Engineer: The target is a DUF2922 family protein from Bacillota: MKVLELKFDTEIGKIVTISISDPKPNLTPDQIKTAMTAIIDSDVFHKEGYKFTAINQARIVARDVTEFDLMS

The starting nanobody, numbered sequentially, is: EVQLVESGGRLVRTGGSLRLSCAASGSISSFNLMGWFRQAPGKEREVVALILKNGVFTWHADFVKGRFTISRDNAKNTVYLQMNSLKPEDTAVYYCAAISAARSRKYWGQGTQVTVSS

Computed backbone of the complex, before any changes:
Amino acid sequence: MKVLELKFDTEIGKIVTISISDPKPNLTPDQIKTAMTAIIDSDVFHKEGYKFTAINQARIVARDVTEFDLMS
Amino acid sequence: EVQLVESGGRLVRTGGSLRLSCAASGSISSFNLMGWFRQAPGKEREVVALILKNGVFTWHADFVKGRFTISRDNAKNTVYLQMNSLKPEDTAVYYCAAISAARSRKYWGQGTQVTVSS
């Protein structure tokens, strides 16, 4: 399972993360930057008292889980 | 000039399903970002789902995750919102929106009413 995390600076100094589940393979940095810029310019996530102001970070987080049977 | 026209909103029972459509009067491949928003009476408009250029990303708000799915059909020039497992709190006017590649223009539809009865 992979999650693409898009992190944005806000006008009040908080960093906000927008998470995208199961991102498409082969995303390029330019595609990610274009998407994040569109999100900032559109102000679609505006909440009272702040706006997204800049790209902070983007990363893919993958988690692998191995469970051990300890009940027998 | 681009116009967006939503359709498909109606009254449905709790647990029901509904598919909203947003037809555009221009090519939707020219938009960097399109999405569905909703506004319940007395509340602020809130983002429900987003789809980025050519479907590279889709994003869904946590309050609809696993229940709603945004998609697009470039051949039909249409963006969809499939709504499953509807709840009374999903009652709102649903709006389609697009931001052109030029970044200076935001386009909003007129809205379609979705009402979910208990």
């Amino acid at each position: 399972m992979k999650v693409l995390e898009l992190k944005f600076d806000t006008e009040i100094g908080k960093i906000v993360t927008i998470s995208i589940s199961d991102p498409k393979p082969n995303l390029t940095p330019d595609q990610i930057k274009t998407a994040m810029t569109a999100i900032i310019d559109s102000d679609v996530f505006h909440k009272e008292g702040y706006k997204f102001t800049a790209i902070n970070q983007a990363r893919i987080v993958a988690r692998d889980v191995t469970e051990f049977d300890l009940m027998s | 000039e681009v116009q967006l026209v939503e359709s498909g909103g109606r009254l449905v029972r709790t647990g029901g399903s509904l598919r909203l459509s947003c037809a555009a009067s221009g090519s939707i491949s020219s938009f960097n970002l399109m999405g569905w928003f909703r506004q319940a009476p007395g509340k602020e408009r809130e983002v429900v789902a987003l789809i980025l250029k050519n479907g590279v990303f889709t994003w869904h708000a946590d309050f609809v995750k696993g229940r709603f799915t945004i998609s697009r059909d470039n051949a039909k020039n249409t963006v969809y919102l499939q709504m499953n497992s509807l709840k009374p709190e999903d009652t709102a006017v649903y709006y389609c929106a697009a931001i052109s590649a030029a970044r200076s223009r935001k386009y909003w539809g007129q809205g379609t009413q979705v009402t979910v009865s208990s």

Analyst: All structures and outcomes here come from computational prediction rather than measurement, so real binding may differ.

Engineer: The nanobody's Leu33, in CDR1, rests against Ala38 in a target helix. Does the Leu33Arg mutant bind more tightly or more loosely than the start?

Analyst: Far more loosely, by prediction, so the start remains the working design. No reliable pose emerges, but long, positively charged arginine probably fits poorly against this helix.

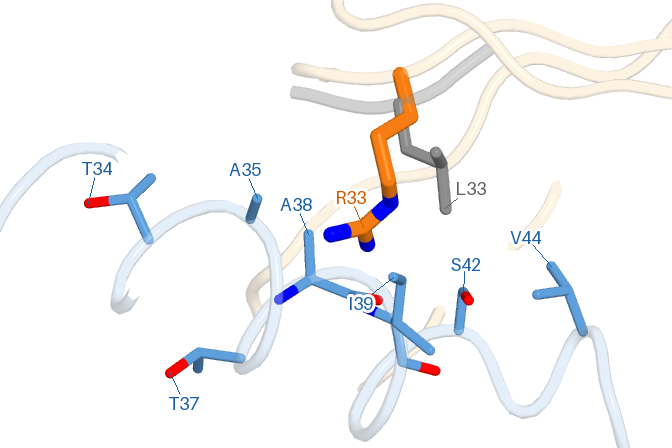
Leu33Arg is overlaid on the earlier pose, with the old side chain gray, the new one orange, and target residues including Ala38 and Ile39 blue. Dashes in these pictures mark polar contacts in a single prediction; the text follows the consensus of the predictions, so the two can differ.

Engineer: Leu33 touches target Ala38, Leu52 touches target Ala35, and Lys106 hydrogen-bonds to target Ser42's backbone. Which way, if any, does Leu33Tyr/Leu52Ile/Lys106Arg move binding?

Analyst: Downward, in the model. The new contacts are uncertain, and no single change can be blamed.

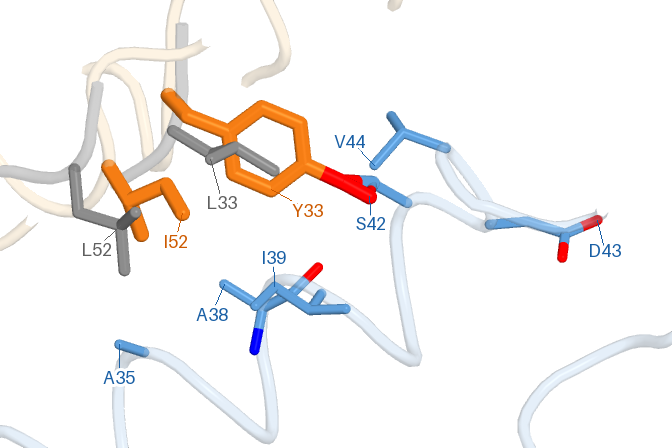
Leu33Tyr and Leu52Ile appear near target Ala35, Ala38 and Ile39.

Engineer: Ile99, in CDR3, contacts target Ser42. What does Ile99Leu do to complex formation?

Analyst: It is predicted to have little effect, so Ile99 stays. Leucine keeps that contact, as seems reasonable for an equally sized hydrocarbon.

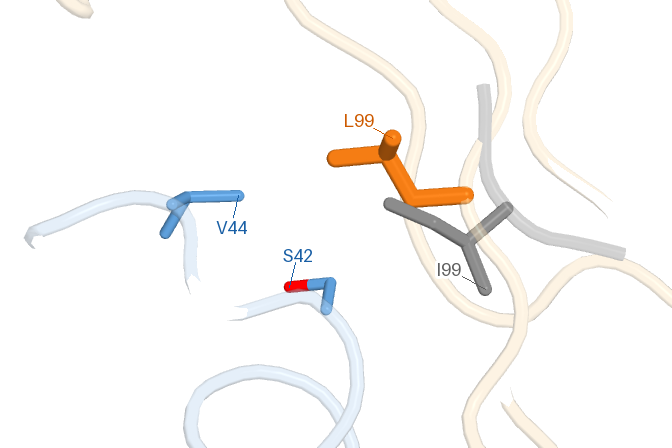
Ile99Leu is shown beside target Ser42 and Val44.

Engineer: Phe57, in CDR2, nestles among target Leu4, Leu6, Ile20, Leu27 and Ala35. Does Phe57Tyr disrupt association?

Analyst: Yes, severe disruption is expected. The mutant cannot be placed confidently, but burying a hydroxyl in this hydrophobic pocket is probably costly.

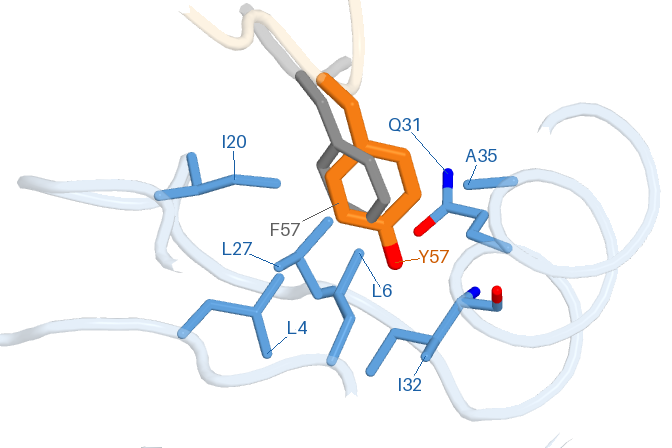
Phe57Tyr is drawn with target residues including Leu4, Leu6, Ile20 and Leu27.

Engineer: Leu33 meets target Ala38, Val56 meets target Leu27, and CDR3's Arg103 has no consistent partner. Is binding tighter or looser with Leu33His/Val56Ala/Arg103Pro?

Analyst: Predicted binding is looser. With no dependable pose, the effects of a new ring, a shorter side chain and a backbone-restricting proline cannot be separated.

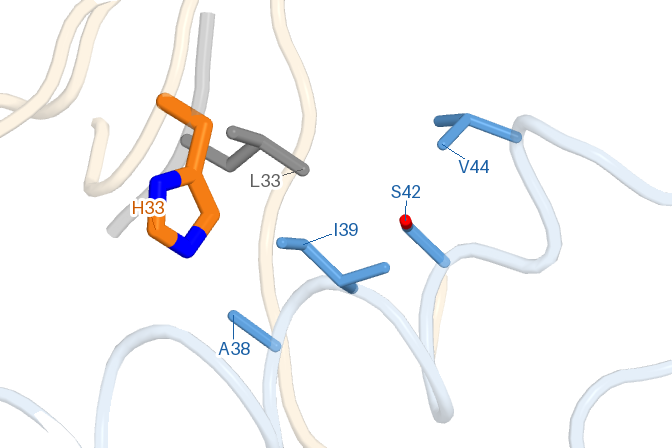
Leu33His appears with target Ala38, Ile39, Ser42 and Val44.

Engineer: Leu50, in CDR2, lies against target Phe45. In what direction does Leu50Ile shift binding?

Analyst: Computed binding stays about level, and Leu50 is retained. Isoleucine touches target Val44 as well as Phe45, without evident benefit.

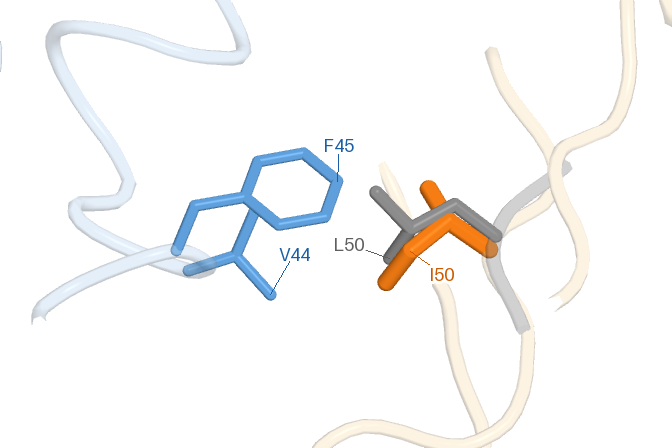
Leu50Ile is shown with target Val44 and Phe45.

Engineer: How does Leu33Asp, replacing the leucine against target Ala38, affect complex formation?

Analyst: It is predicted to be roughly unaffected, so Leu33 stays. Aspartate only grazes Ala38. Binder Leu52 trades target Ala35 for Ile39, while binder Phe57 and Ile99 reach target Gln31 and Val44, respectively. Position 33 may therefore need compactness more than hydrophobicity, though the sign of the charge could also matter.

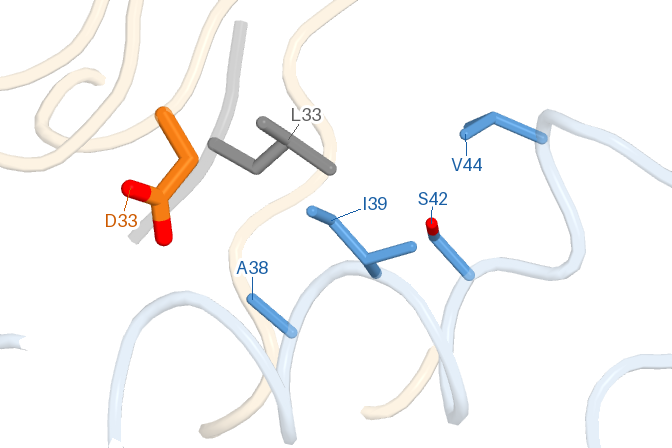
Leu33Asp appears beside target Ala38, Ile39, Ser42 and Val44.

Engineer: Val56, in CDR2, contacts Leu27 in a target loop. Does Val56Ser interfere with association?

Analyst: No, modelled association is about the same, and Val56 remains. Serine makes a backbone-to-backbone hydrogen bond with target Lys24. Binder Glu46 gains target Lys47, while binder Ile99 loses target Ser42, so gains and losses may cancel.

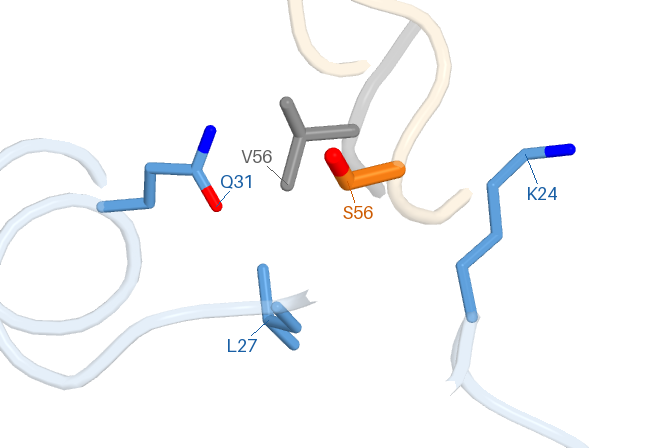
Val56Ser is drawn with target Lys24, Leu27 and Gln31.

Engineer: Asn32, in CDR1, just brushes target Ala38. Does Asn32Leu tighten or loosen binding?

Analyst: Neither appreciably, according to the prediction, so the working design is still the start. Leucine settles against target Thr34 and Ala38, but that packing apparently adds little.

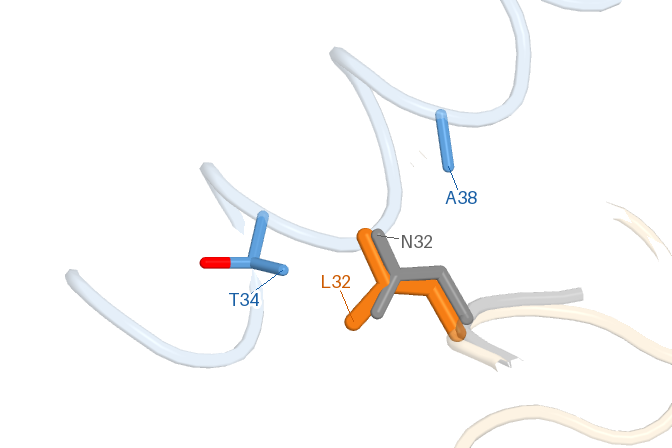
Asn32Leu is shown beside target Thr34 and Ala38.

Engineer: Val56 touches target Leu27, Phe57 occupies the target's hydrophobic pocket, and Lys106 bonds to target Ser42's backbone. Where does Val56Ile/Phe57His/Lys106Arg take binding?

Analyst: Downward, by prediction, with no trustworthy pose. Polar histidine in that pocket is a plausible cause, although this mutant does not isolate it.

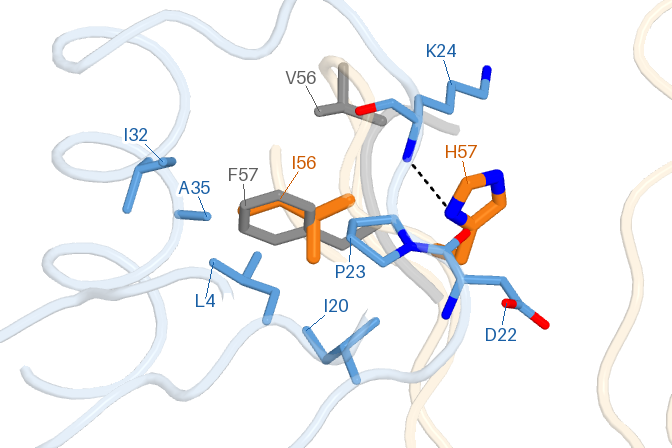
Phe57His and Val56Ile appear with target residues including Leu4, Ile20, Lys24 and Ala35.

Engineer: Trp59, in CDR2, spans target strand residues Ile18 and Ile20 and loop residue Phe45. What is the outlook for complex formation with Trp59Gln?

Analyst: It is predicted to be strongly disfavored. The geometry is unresolved, but smaller, polar glutamine probably cannot cover this hydrophobic surface as tryptophan does.

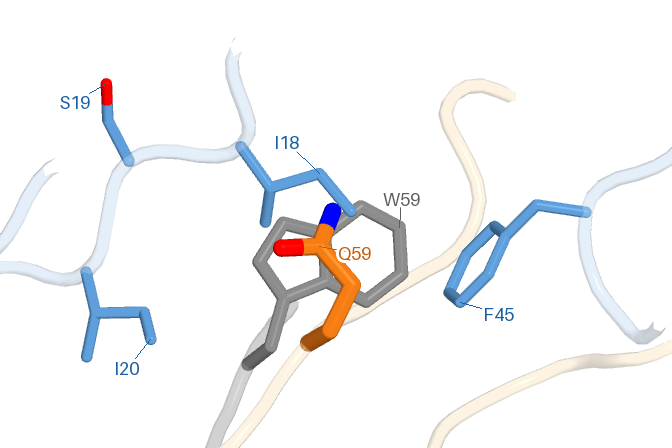
Trp59Gln is drawn with target Ile18, Ser19, Ile20 and Phe45.

Engineer: Leu52, in CDR2, sits against Ala35 on the target helix. Does Leu52Phe disrupt association?

Analyst: No, association is predicted to improve, and this becomes the working design. Phenylalanine keeps target Ala35 and adds Ile39, suggesting that the ring fills hydrophobic space beside the small alanine.

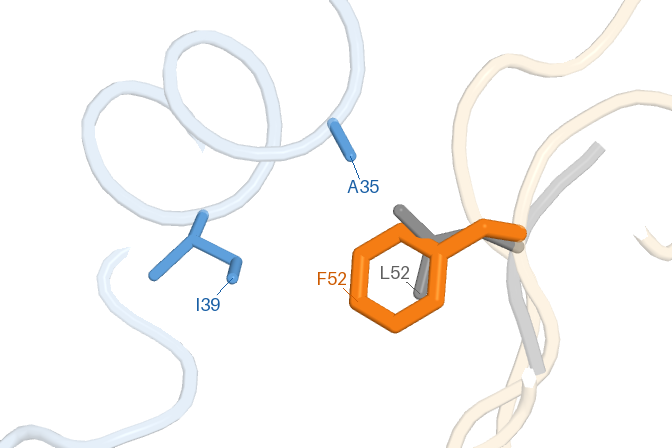
Leu52Phe is shown with target Ala35 and Ile39.

Engineer: In that design, Ile99 touches target Ser42. Does Ile99Tyr bind more tightly or more loosely?

Analyst: More tightly, in the model, so Tyr99 joins Phe52 in the working design. Tyrosine contacts target Ala38, Asp41 and Ser42. Its longer reach and polar tip may suit this partly polar stretch better than isoleucine or leucine.

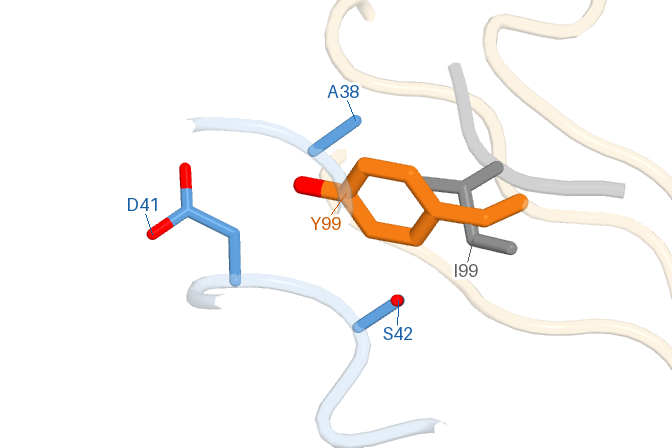
Ile99Tyr appears beside target Ala38, Asp41 and Ser42.

Engineer: Asn32 now skims target Thr34 and Ala38, Leu50 touches target Phe45, and Gly55's backbone hydrogen-bonds to target Lys24. Which way does Asn32His/Leu50Phe/Gly55Glu move binding?

Analyst: Predicted binding falls, so the working design stands. Binder His32 and Glu55 preserve the old contacts, and Phe50 adds target Val44. The contacts do not explain the decline.

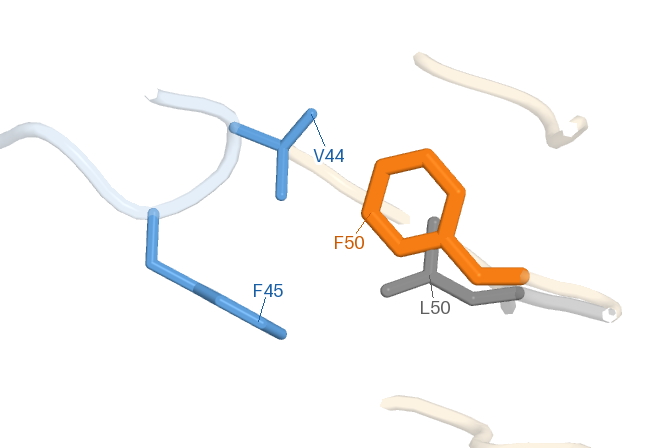
Leu50Phe is drawn with target Val44 and Phe45.

Engineer: Leu50 meets target Phe45, Phe57 fills the target pocket, and Lys106 bonds to target Ser42's backbone. What does Leu50Val/Phe57Met/Lys106Phe do to complex formation?

Analyst: It is predicted to be favored, and all three changes enter the working design. Val50 keeps target Phe45. Met57 contacts target Leu4, Ile20, Leu27, Ile32 and Ala35, while Phe106 gives up the hydrogen bond and lies against target Ser42 and Val44. Binder Leu33 gains target Val44, and binder Tyr99 loses target Ala38. Better hydrophobic fit may be responsible, but no change can be credited alone.

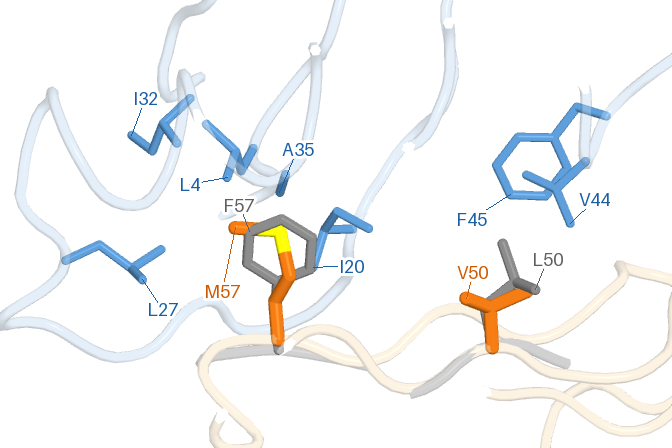
Phe57Met and Leu50Val appear with target residues including Ile20, Leu27, Ile32 and Phe45.

Engineer: Phe52 bridges target Ala35 and Ile39. Does Phe52Ala interfere with association?

Analyst: Yes, predicted association is far weaker, so Phe52 stays. Alanine scarcely reaches target Ala35, and binder Met57 loses target Leu4 and Leu27. Binder Leu33 shifts from target Val44 to Ile39, and binder Val56 picks up target Leu27. The progression from alanine through leucine to phenylalanine suggests that position 52 rewards hydrophobic bulk.

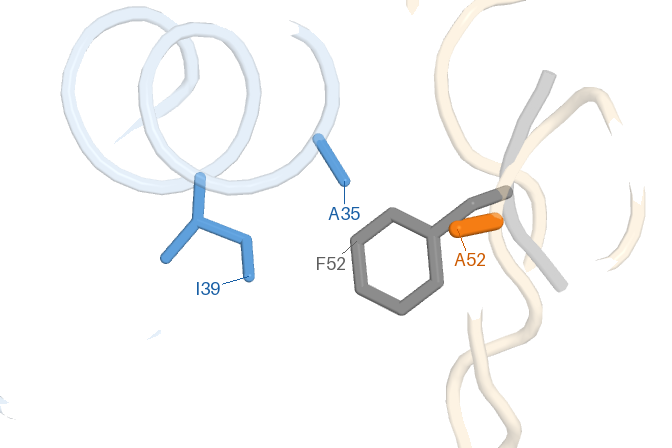
Phe52Ala is shown beside target Ala35 and Ile39.

Engineer: Which design ranks highest overall?

Analyst: Leu50Val/Leu52Phe/Phe57Met/Ile99Tyr/Lys106Phe, which is predicted to bind far better than the start, with a confidently modelled interface. Its sequence is: EVQLVESGGRLVRTGGSLRLSCAASGSISSFNLMGWFRQAPGKEREVVAVIFKNGVMTWHADFVKGRFTISRDNAKNTVYLQMNSLKPEDTAVYYCAAYSAARSRFYWGQGTQVTVSS

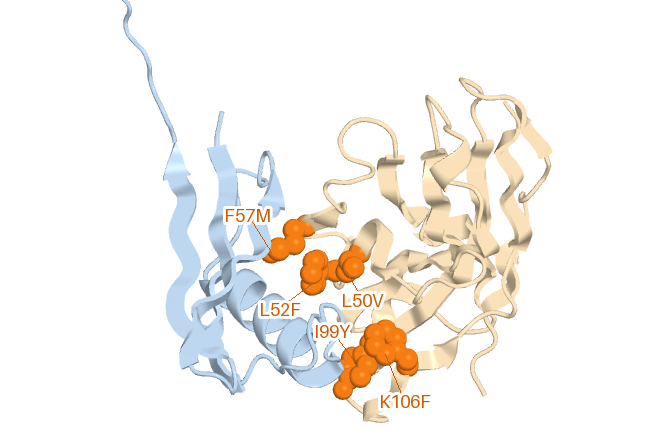
The final complex shows the target in pale blue and the binder in pale orange, with side chains that differ from the start as orange spheres.

Engineer: What does this target want from a binder?

Analyst: The predictions favor a hydrophobic CDR2 face: phenylalanine at 52 against target Ala35 and Ile39, methionine or phenylalanine at 57 in the pocket around target Ile20 and Leu27, and tryptophan at 59 over target Ile18, Ile20 and Phe45. An aliphatic residue at 50, with framework Phe37 and Val47, covers target Val44 and Phe45.

In CDR3, they favor tyrosine at 99, which in the final design touches target Asp41 and Ser42 and hydrogen-bonds to Asp41's backbone. Binder Phe106 also fits, though it is supported only together with Val50 and Met57. Binder positions 32 and 56 show some tolerance.

The predictions argue against polar groups at 57, glutamine at 59, a tiny side chain at 52, and arginine, or possibly any bulky residue, at 33.